# Changing a minibinder against a DUF4274 domain-containing protein

The target was a DUF4274 domain-containing protein from an unclassified Eubacterium.

Target sequence: MKGCSKVKKELISELIYNKDIQGTMDYLMKCSDAEDLQLYAYNYNWSNGFEIPNIIINNSNCSMSTALYIFYAADGFKYLMEKTVDTNMEEWKIFIENLHSKIIMKSFVNKDIAFQVPLTKIQVFKLKKVIDDKETIFLENHSGIDCNIDL

Starting binder, the first template: MSPEMRALYEIARRFLRDNGNDFPRFALEDDFEDADDDDFDEDDEEILLRRLRRMLRQALRNRQRRQ

Modelled complex:
Amino acid sequence: MKGCSKVKKELISELIYNKDIQGTMDYLMKCSDAEDLQLYAYNYNWSNGFEIPNIIINNSNCSMSTALYIFYAADGFKYLMEKTVDTNMEEWKIFIENLHSKIIMKSFVNKDIAFQVPLTKIQVFKLKKVIDDKETIFLENHSGIDCNIDL
Amino acid sequence: MSPEMRALYEIARRFLRDNGNDFPRFALEDDFEDADDDDFDEDDEEILLRRLRRMLRQALRNRQRRQ
Repeated sequence: MKGCSKVKKELISELIYNKDIQGTMDYLMKCSDAEDLQLYAYNYNWSNGFEIPNIIINNSNCSMSTALYIFYAADGFKYLMEKTVDTNMEEWKIFIENLHSKIIMKSFVNKDIAFQVPLTKIQVFKLKKVIDDKETIFLENHSGIDCNIDL
Repeated sequence: MSPEMRALYEIARRFLRDNGNDFPRFALEDDFEDADDDDFDEDDEEILLRRLRRMLRQALRNRQRRQ
């Protein structure tokens, strides 16, 4: 399995750790490299909110694998289990509902970027009892380049 | 899942909860509801460890940014 190049790792590490948030958002908005989007997403610190995740999933070069990764990283398993989650986390609900819809509508590009469903067999079993036929896409692995490198 | 692994997982979950950087919030809920340790194989343990490692890395980076 091929991994991300050293040059990509250095660039994305700089974006992750620098303090120029606007510059980072500008880069991600204009990014045409699906592997860069995945590498950044994998290392995103969710305490920083949903603005950057929204930029990534709205980038026309965001792959389905990256969308699925982000969905699960944002606690999408809970959303799949319980569509009417009673929570005061309104920004999360708006984000996860929108991303769920985009994935079902296949609004993302197909790229050779790896995605492994990050659920235990018990979690998969529980989901299969409650999900719609159109939601089976959330349980499908994708082969490709492994960009899941800790920076 | 070995008892040692479960204990480590529970300790780390409590650490993440106590430090207030638990977004996504629901990821810290008990994933083992209605399951025994014997229901988890080696692949499942790797998934749980990767999940935990990422959450801990995020929490540690948050503490460093406060300085």

All structures and binding effects described here are model predictions, and experiments might show something different.

1. The first mutant was F40N/R57M. Binder F40 lay against target T120 and I122, while R57, in helix 3, formed a salt bridge with target D150 and a hydrogen bond to the L151 backbone. The calculation strongly disfavored the pair, and the template was kept. The mutant could not be placed reliably on the target. Losing the aromatic surface, the positive charge or both could have been responsible.

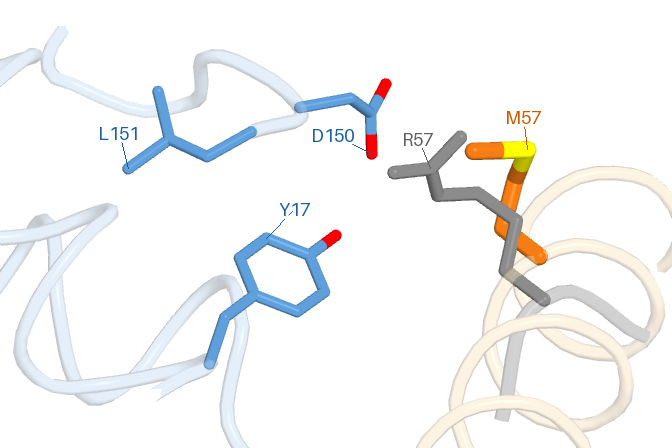
R57M near target Y17, D150 and L151, with the old side chain in gray, the new one in orange and target residues in blue. These views use one predicted model apiece and draw its polar contacts as dashes; the description keeps to bonds found in a majority of the models.

2. In F23L/D43Q, one change replaced a helix 2 ring that rested on target W46, F50, M89 and W92, and the other an aspartate that only grazed target K121. The predicted effect was neutral, so neither was adopted. L23 still reached W46 and F50, while Q43 made no lasting contact. Leucine may have preserved enough of the hydrophobic fit, helped by binder P24 now meeting M89.

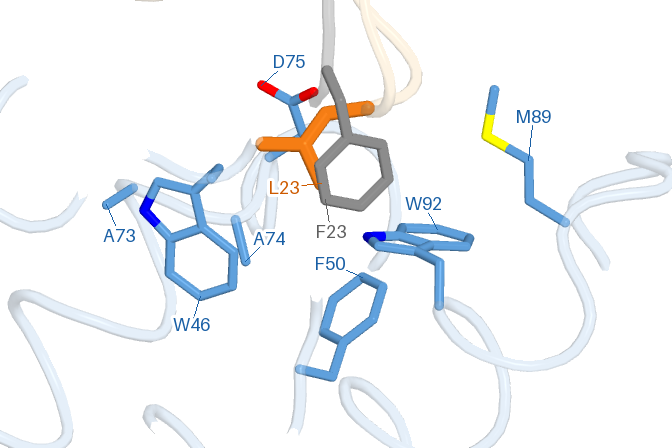
F23L among target W46, F50, M89 and W92.

3. R61L removed a helix 3 arginine that leaned on target Y17 and hydrogen-bonded to it and to the N43 backbone. The calculation showed no real preference, and the template stayed. L61 merely brushed Y17, while binder D43 gained a salt bridge with target K121. The arginine's bonds may have been worth little, as is common where water competes for polar groups.

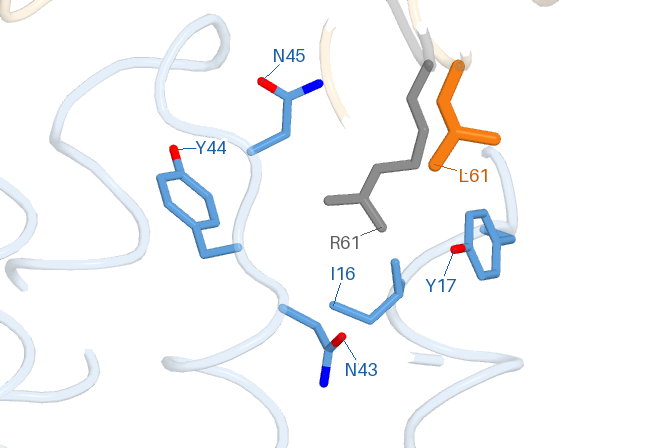
R61L beside target Y17 and N43.

4. M5L/D31Y changed a helix 1 methionine with no persistent target contact and a helix 2 aspartate that just reached target Q123. This mutant was favored by the calculation and became the template, carrying both changes forward. Y31 hydrogen-bonded to target D75, lay against F77 and bonded to Q123 through its backbone, while L5 stayed clear of the interface. Tyrosine offers both a ring and a hydroxyl, which suits such a mixed aromatic and polar patch. It was the likelier source of the gain, although neither change was tested alone.

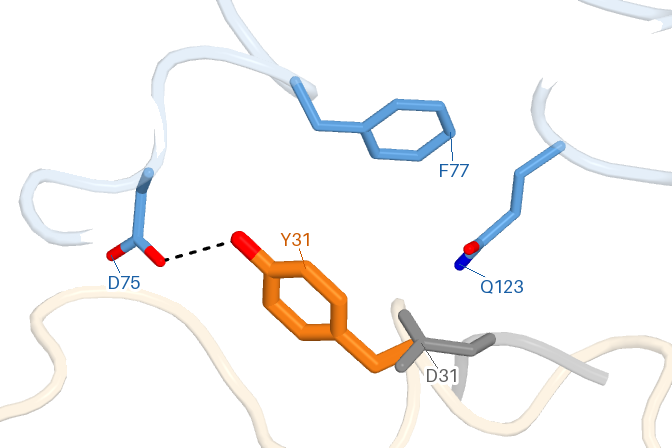
D31Y with target D75, F77 and Q123.

5. Next came Y9F/D30R. Binder Y9, in helix 1, was away from the interface, and D30, in helix 2, formed a salt bridge with target K78. The combination was expected to hurt badly and was dropped. The binder moved on the target, with R30 lying along D75, F77 and K78, and F9 still out of contact. Repulsion between the arginine and K78 was a plausible cause, but an effect of Y9F on the binder's fold could not be excluded.

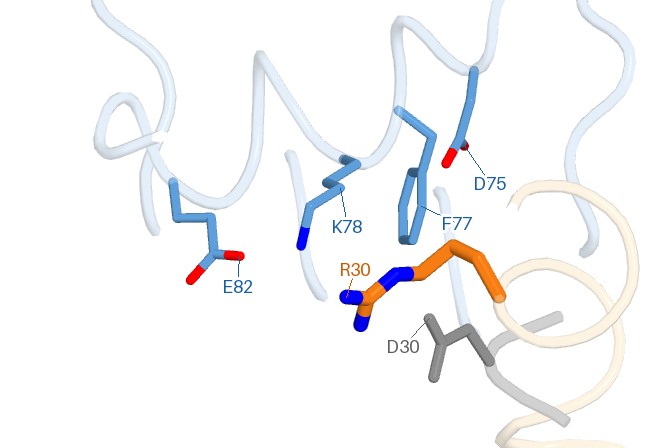
D30R near target D75, F77 and K78.

6. D44T/L48I altered two helix 3 residues that both touched target T120. Binder D44 also held target K121 through a salt bridge and a hydrogen bond to its backbone. The calculation came out heavily against this mutant, leaving the template in place. No dependable binding arrangement emerged. Threonine cannot replace the charge, and both new residues branch at the beta carbon, which tends to suit helices poorly. Either factor may have mattered.

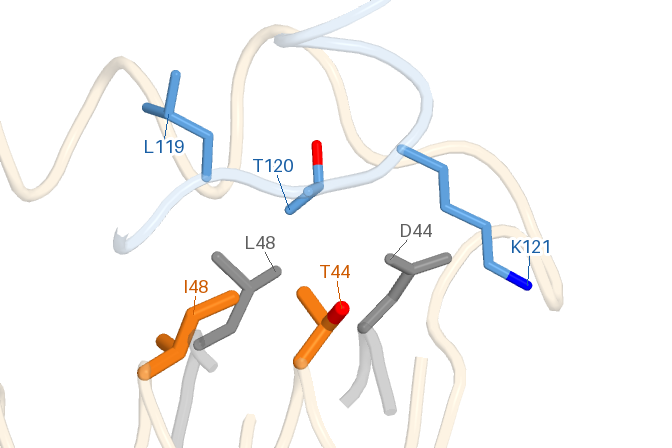
D44T/L48I beside target L119, T120 and K121.

7. F23D/D34Y made two changes in helix 2. In the template, F23 sat against target W46 and F50, while D34 touched target I122 and paired with K126. A large penalty was predicted, and both were discarded. D23 lost hold of the target, and Y34 lay against I122 and K126 without a salt bridge. A charge was probably a poor match for the aromatic patch that had accepted leucine, though the change at 34 may have shared the blame.

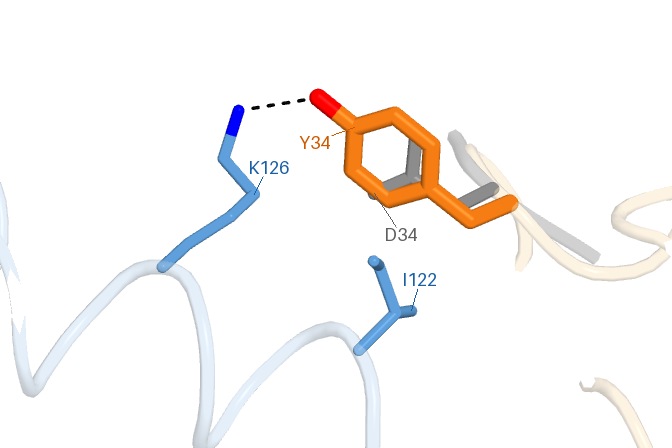
D34Y next to target I122 and K126.

8. D34T changed that same aspartate, the partner of target I122 and K126, on its own. It was strongly disfavored by the calculation and was not kept. T34 still touched I122, but the salt bridge was gone and binder Y31 came away from target F77. The position seemed to need aspartate's charge, its shape or both, perhaps partly to keep Y31 seated.

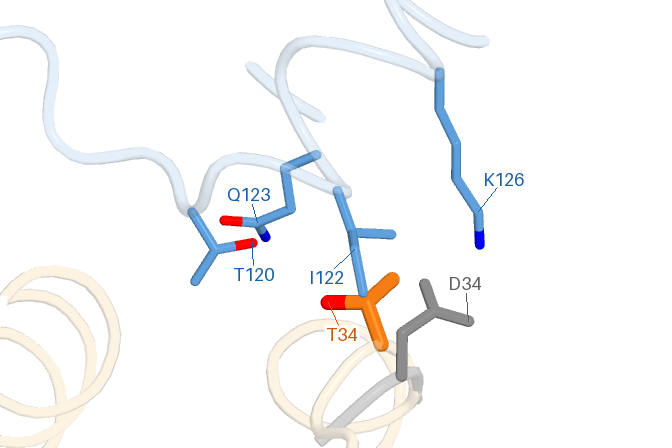
D34T with target I122, Q123 and K126.

9. A27H enlarged a helix 2 alanine that had no stable contact with the target in this template. The change was expected to hurt, so alanine remained. H27 found no partner either, and neighboring binder F26 lost its contacts with target D75 and K78. The bulkier ring may have disturbed how the helix lay, although its own contacts offered no explanation.

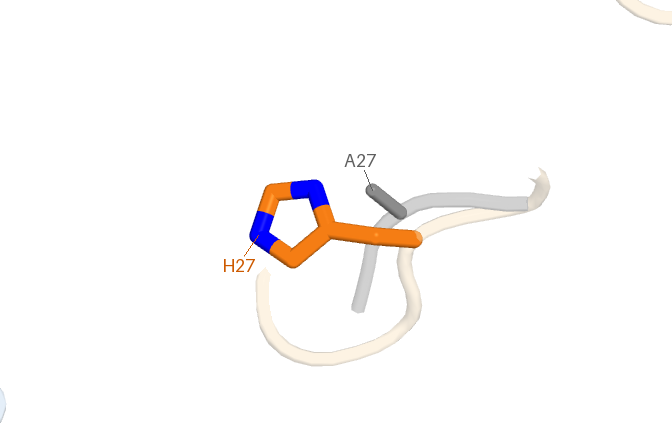
A27H, with no target residue close enough to be drawn.

10. I47L swapped one isomer for another at a helix 3 position resting on target P118 and L119. Conservative as it was, the calculation disfavored it sharply, and the template stood. L47 kept both partners and added T120, but binder D39 and D44 lost contacts with target K121, and Y31 left target F77. Isoleucine's particular branching may have set a spacing that the surrounding interactions relied on.

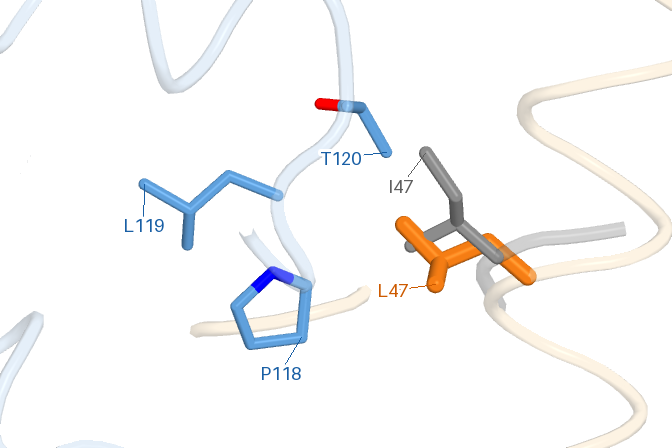
I47L against target P118, L119 and T120.

11. Q58R replaced a helix 3 glutamine that lay against target N45. The calculation disfavored the change, and it was set aside. R58 hydrogen-bonded to the backbone of target Y42, while binder R54 lost its own bond to that residue. The long, charged side chain may have displaced an existing interaction in making a new one.

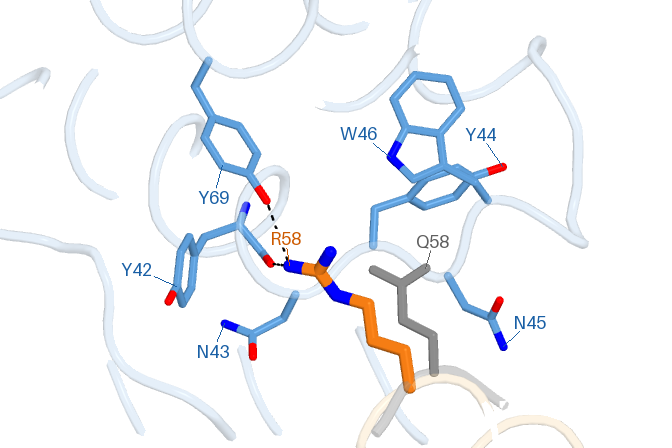
Q58R near target Y42, N43, Y44 and N45.

12. F26M changed a helix 2 residue whose ring was surrounded by target D75, K78, V85, M89 and W92, and whose backbone bonded to D75. This was expected to help greatly, and the mutant became the new template. M26 touched only M89, and the binder settled into a different position. Binder F23 gained target D75 and M89, and N21 reached target S47, while the salt bridge from D30 to target K78 was lost. A slimmer, more flexible side chain probably let helix 2 seat better as a whole.

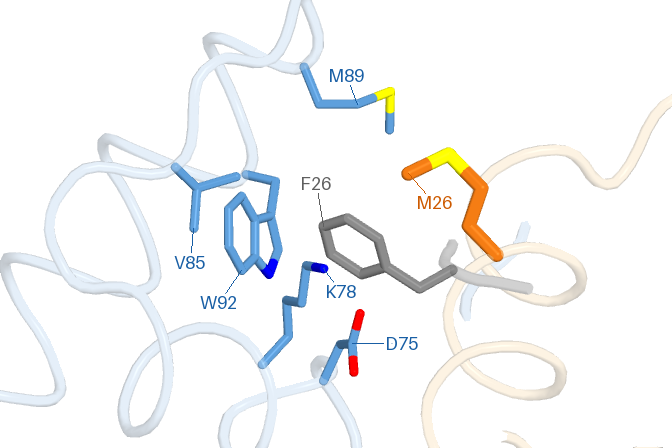
F26M with target D75, K78, V85, M89 and W92.

13. N62D put a negative charge in the loop after helix 3, where the asparagine touched target N45. It was expected neither to help nor to hurt, and was not carried forward. D62 hydrogen-bonded to target N45 and N48, while binder R65 lost a bond to the target L15 backbone. The new bonds may only have offset that loss and the cost of drawing a charge out of water.

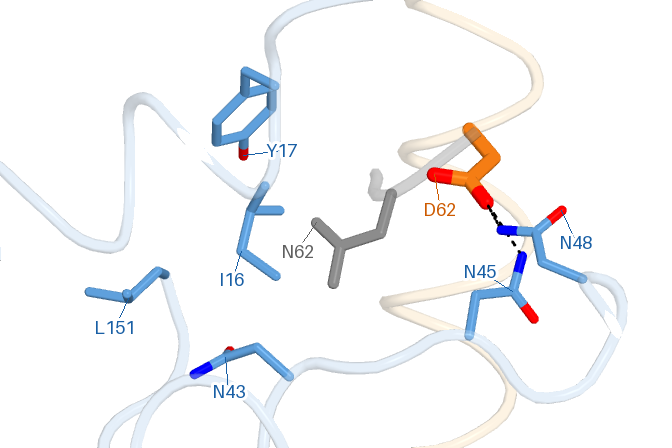
N62D beside target N45 and N48.

14. A27H was tried again, on a template in which the alanine now rested against target D75. The calculation disfavored it by a wide margin, and the template was retained. H27 made no lasting contact, the binder was repositioned, and binder N21 and P24 both left target S47. As before, the position seemed to have little room for a large side chain.

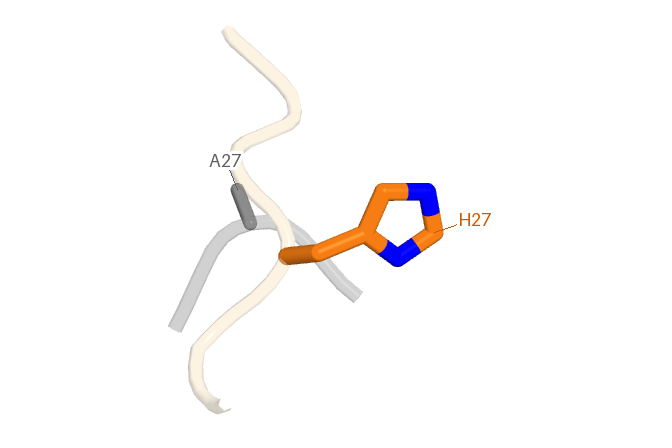
A27H, with the old binder superimposed on the new pose and no target residue near enough to show.

15. R65L replaced an arginine near the binder's C terminus. It had hydrogen-bonded to target T24 and the backbones of L15, I16 and N18, and also touched I21. Predicted binding was essentially unchanged, and arginine stayed. L65 simply lay against target Y17. An extensive network made by a probably mobile tail may have been worth no more than a modest hydrophobic contact.

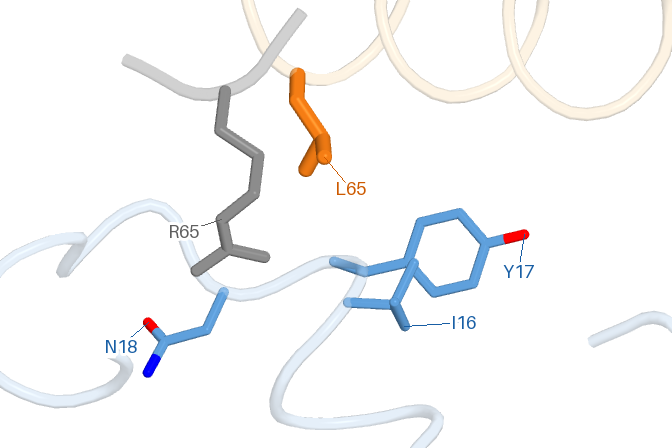
R65L near target I16, Y17 and N18, with the old binder superimposed on the new pose.

16. A27H/Q58R combined two earlier changes. Binder A27 touched target D75, while Q58 now lay along target N43, Y44 and N45 and bonded to the Y42 and Y44 backbones. The pair was expected to hurt severely and was not adopted. R58 kept the bonds to Y42 and Y44 but lost N45, H27 again had no partner, and the binder slid to another position. Histidine alone had been enough for a large penalty on this template, so the arginine's share was unclear.

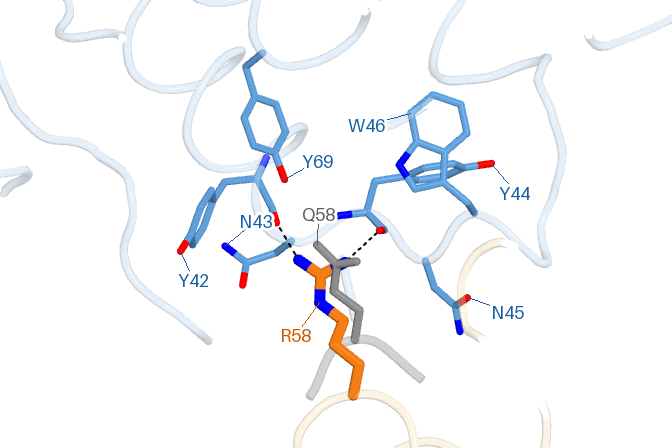
Q58R alongside target Y42, N43, Y44 and N45.

17. D34E lengthened the helix 2 aspartate that formed a salt bridge with target K126. The calculation favored the template, which was kept. E34 preserved the salt bridge, but binder Y31 lost its contact with target D75 and its bonds to the Y72 and F77 backbones, bonding to the P118 backbone instead. Charge alone was therefore not enough, and aspartate's shorter reach may have helped position Y31.

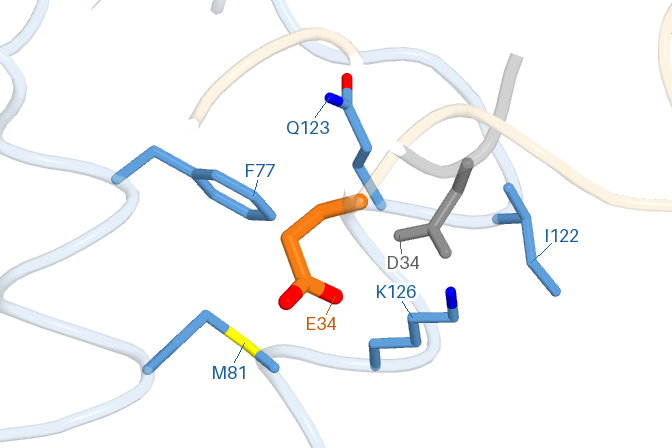
D34E with target F77, I122, Q123 and K126.

The best design was the template from mutant 12, carrying M5L/F26M/D31Y. The calculation favored it strongly over the starting binder and modelled its interface with confidence.

Final sequence: MSPELRALYEIARRFLRDNGNDFPRMALEDYFEDADDDDFDEDDEEILLRRLRRMLRQALRNRQRRQ

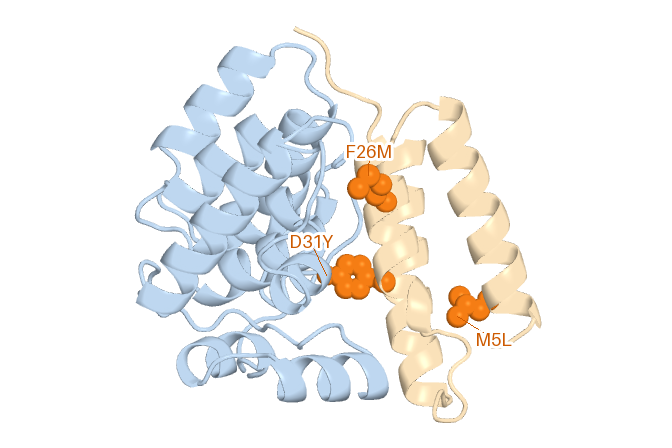
The final complex, with the target in pale blue, the binder in pale orange and the side chains that differ from the start as orange spheres.

For this target, the predictions favored a helix 2 with a hydrophobic residue at 23 against target W46 and F50, flexible methionine at 26 beside target M89, and small alanine at 27 beside target D75. They also favored tyrosine at 31, introduced together with M5L, against target D75, F77 and L119, and aspartate at 34 facing target K126. In helix 3, they preferred isoleucine at 47 on target P118 and L119, and glutamine at 58 along the target backbone from Y42 to N45. Binder F40, D44, L48 and R57 were changed only in pairs, so the case for keeping each was less certain, though D44 and R57 matched the opposite charges of target K121 and D150.

The predictions argued against histidine at 27, arginine at 58 and even the conservative I47L and D34E. Paired changes also cautioned against a negative charge at 23 or a positive one at 30. Positions 61, 62 and 65 tolerated the substitutions tried, and extra contacts there or elsewhere were a poorer guide to predicted binding than how the whole binder sat on the target.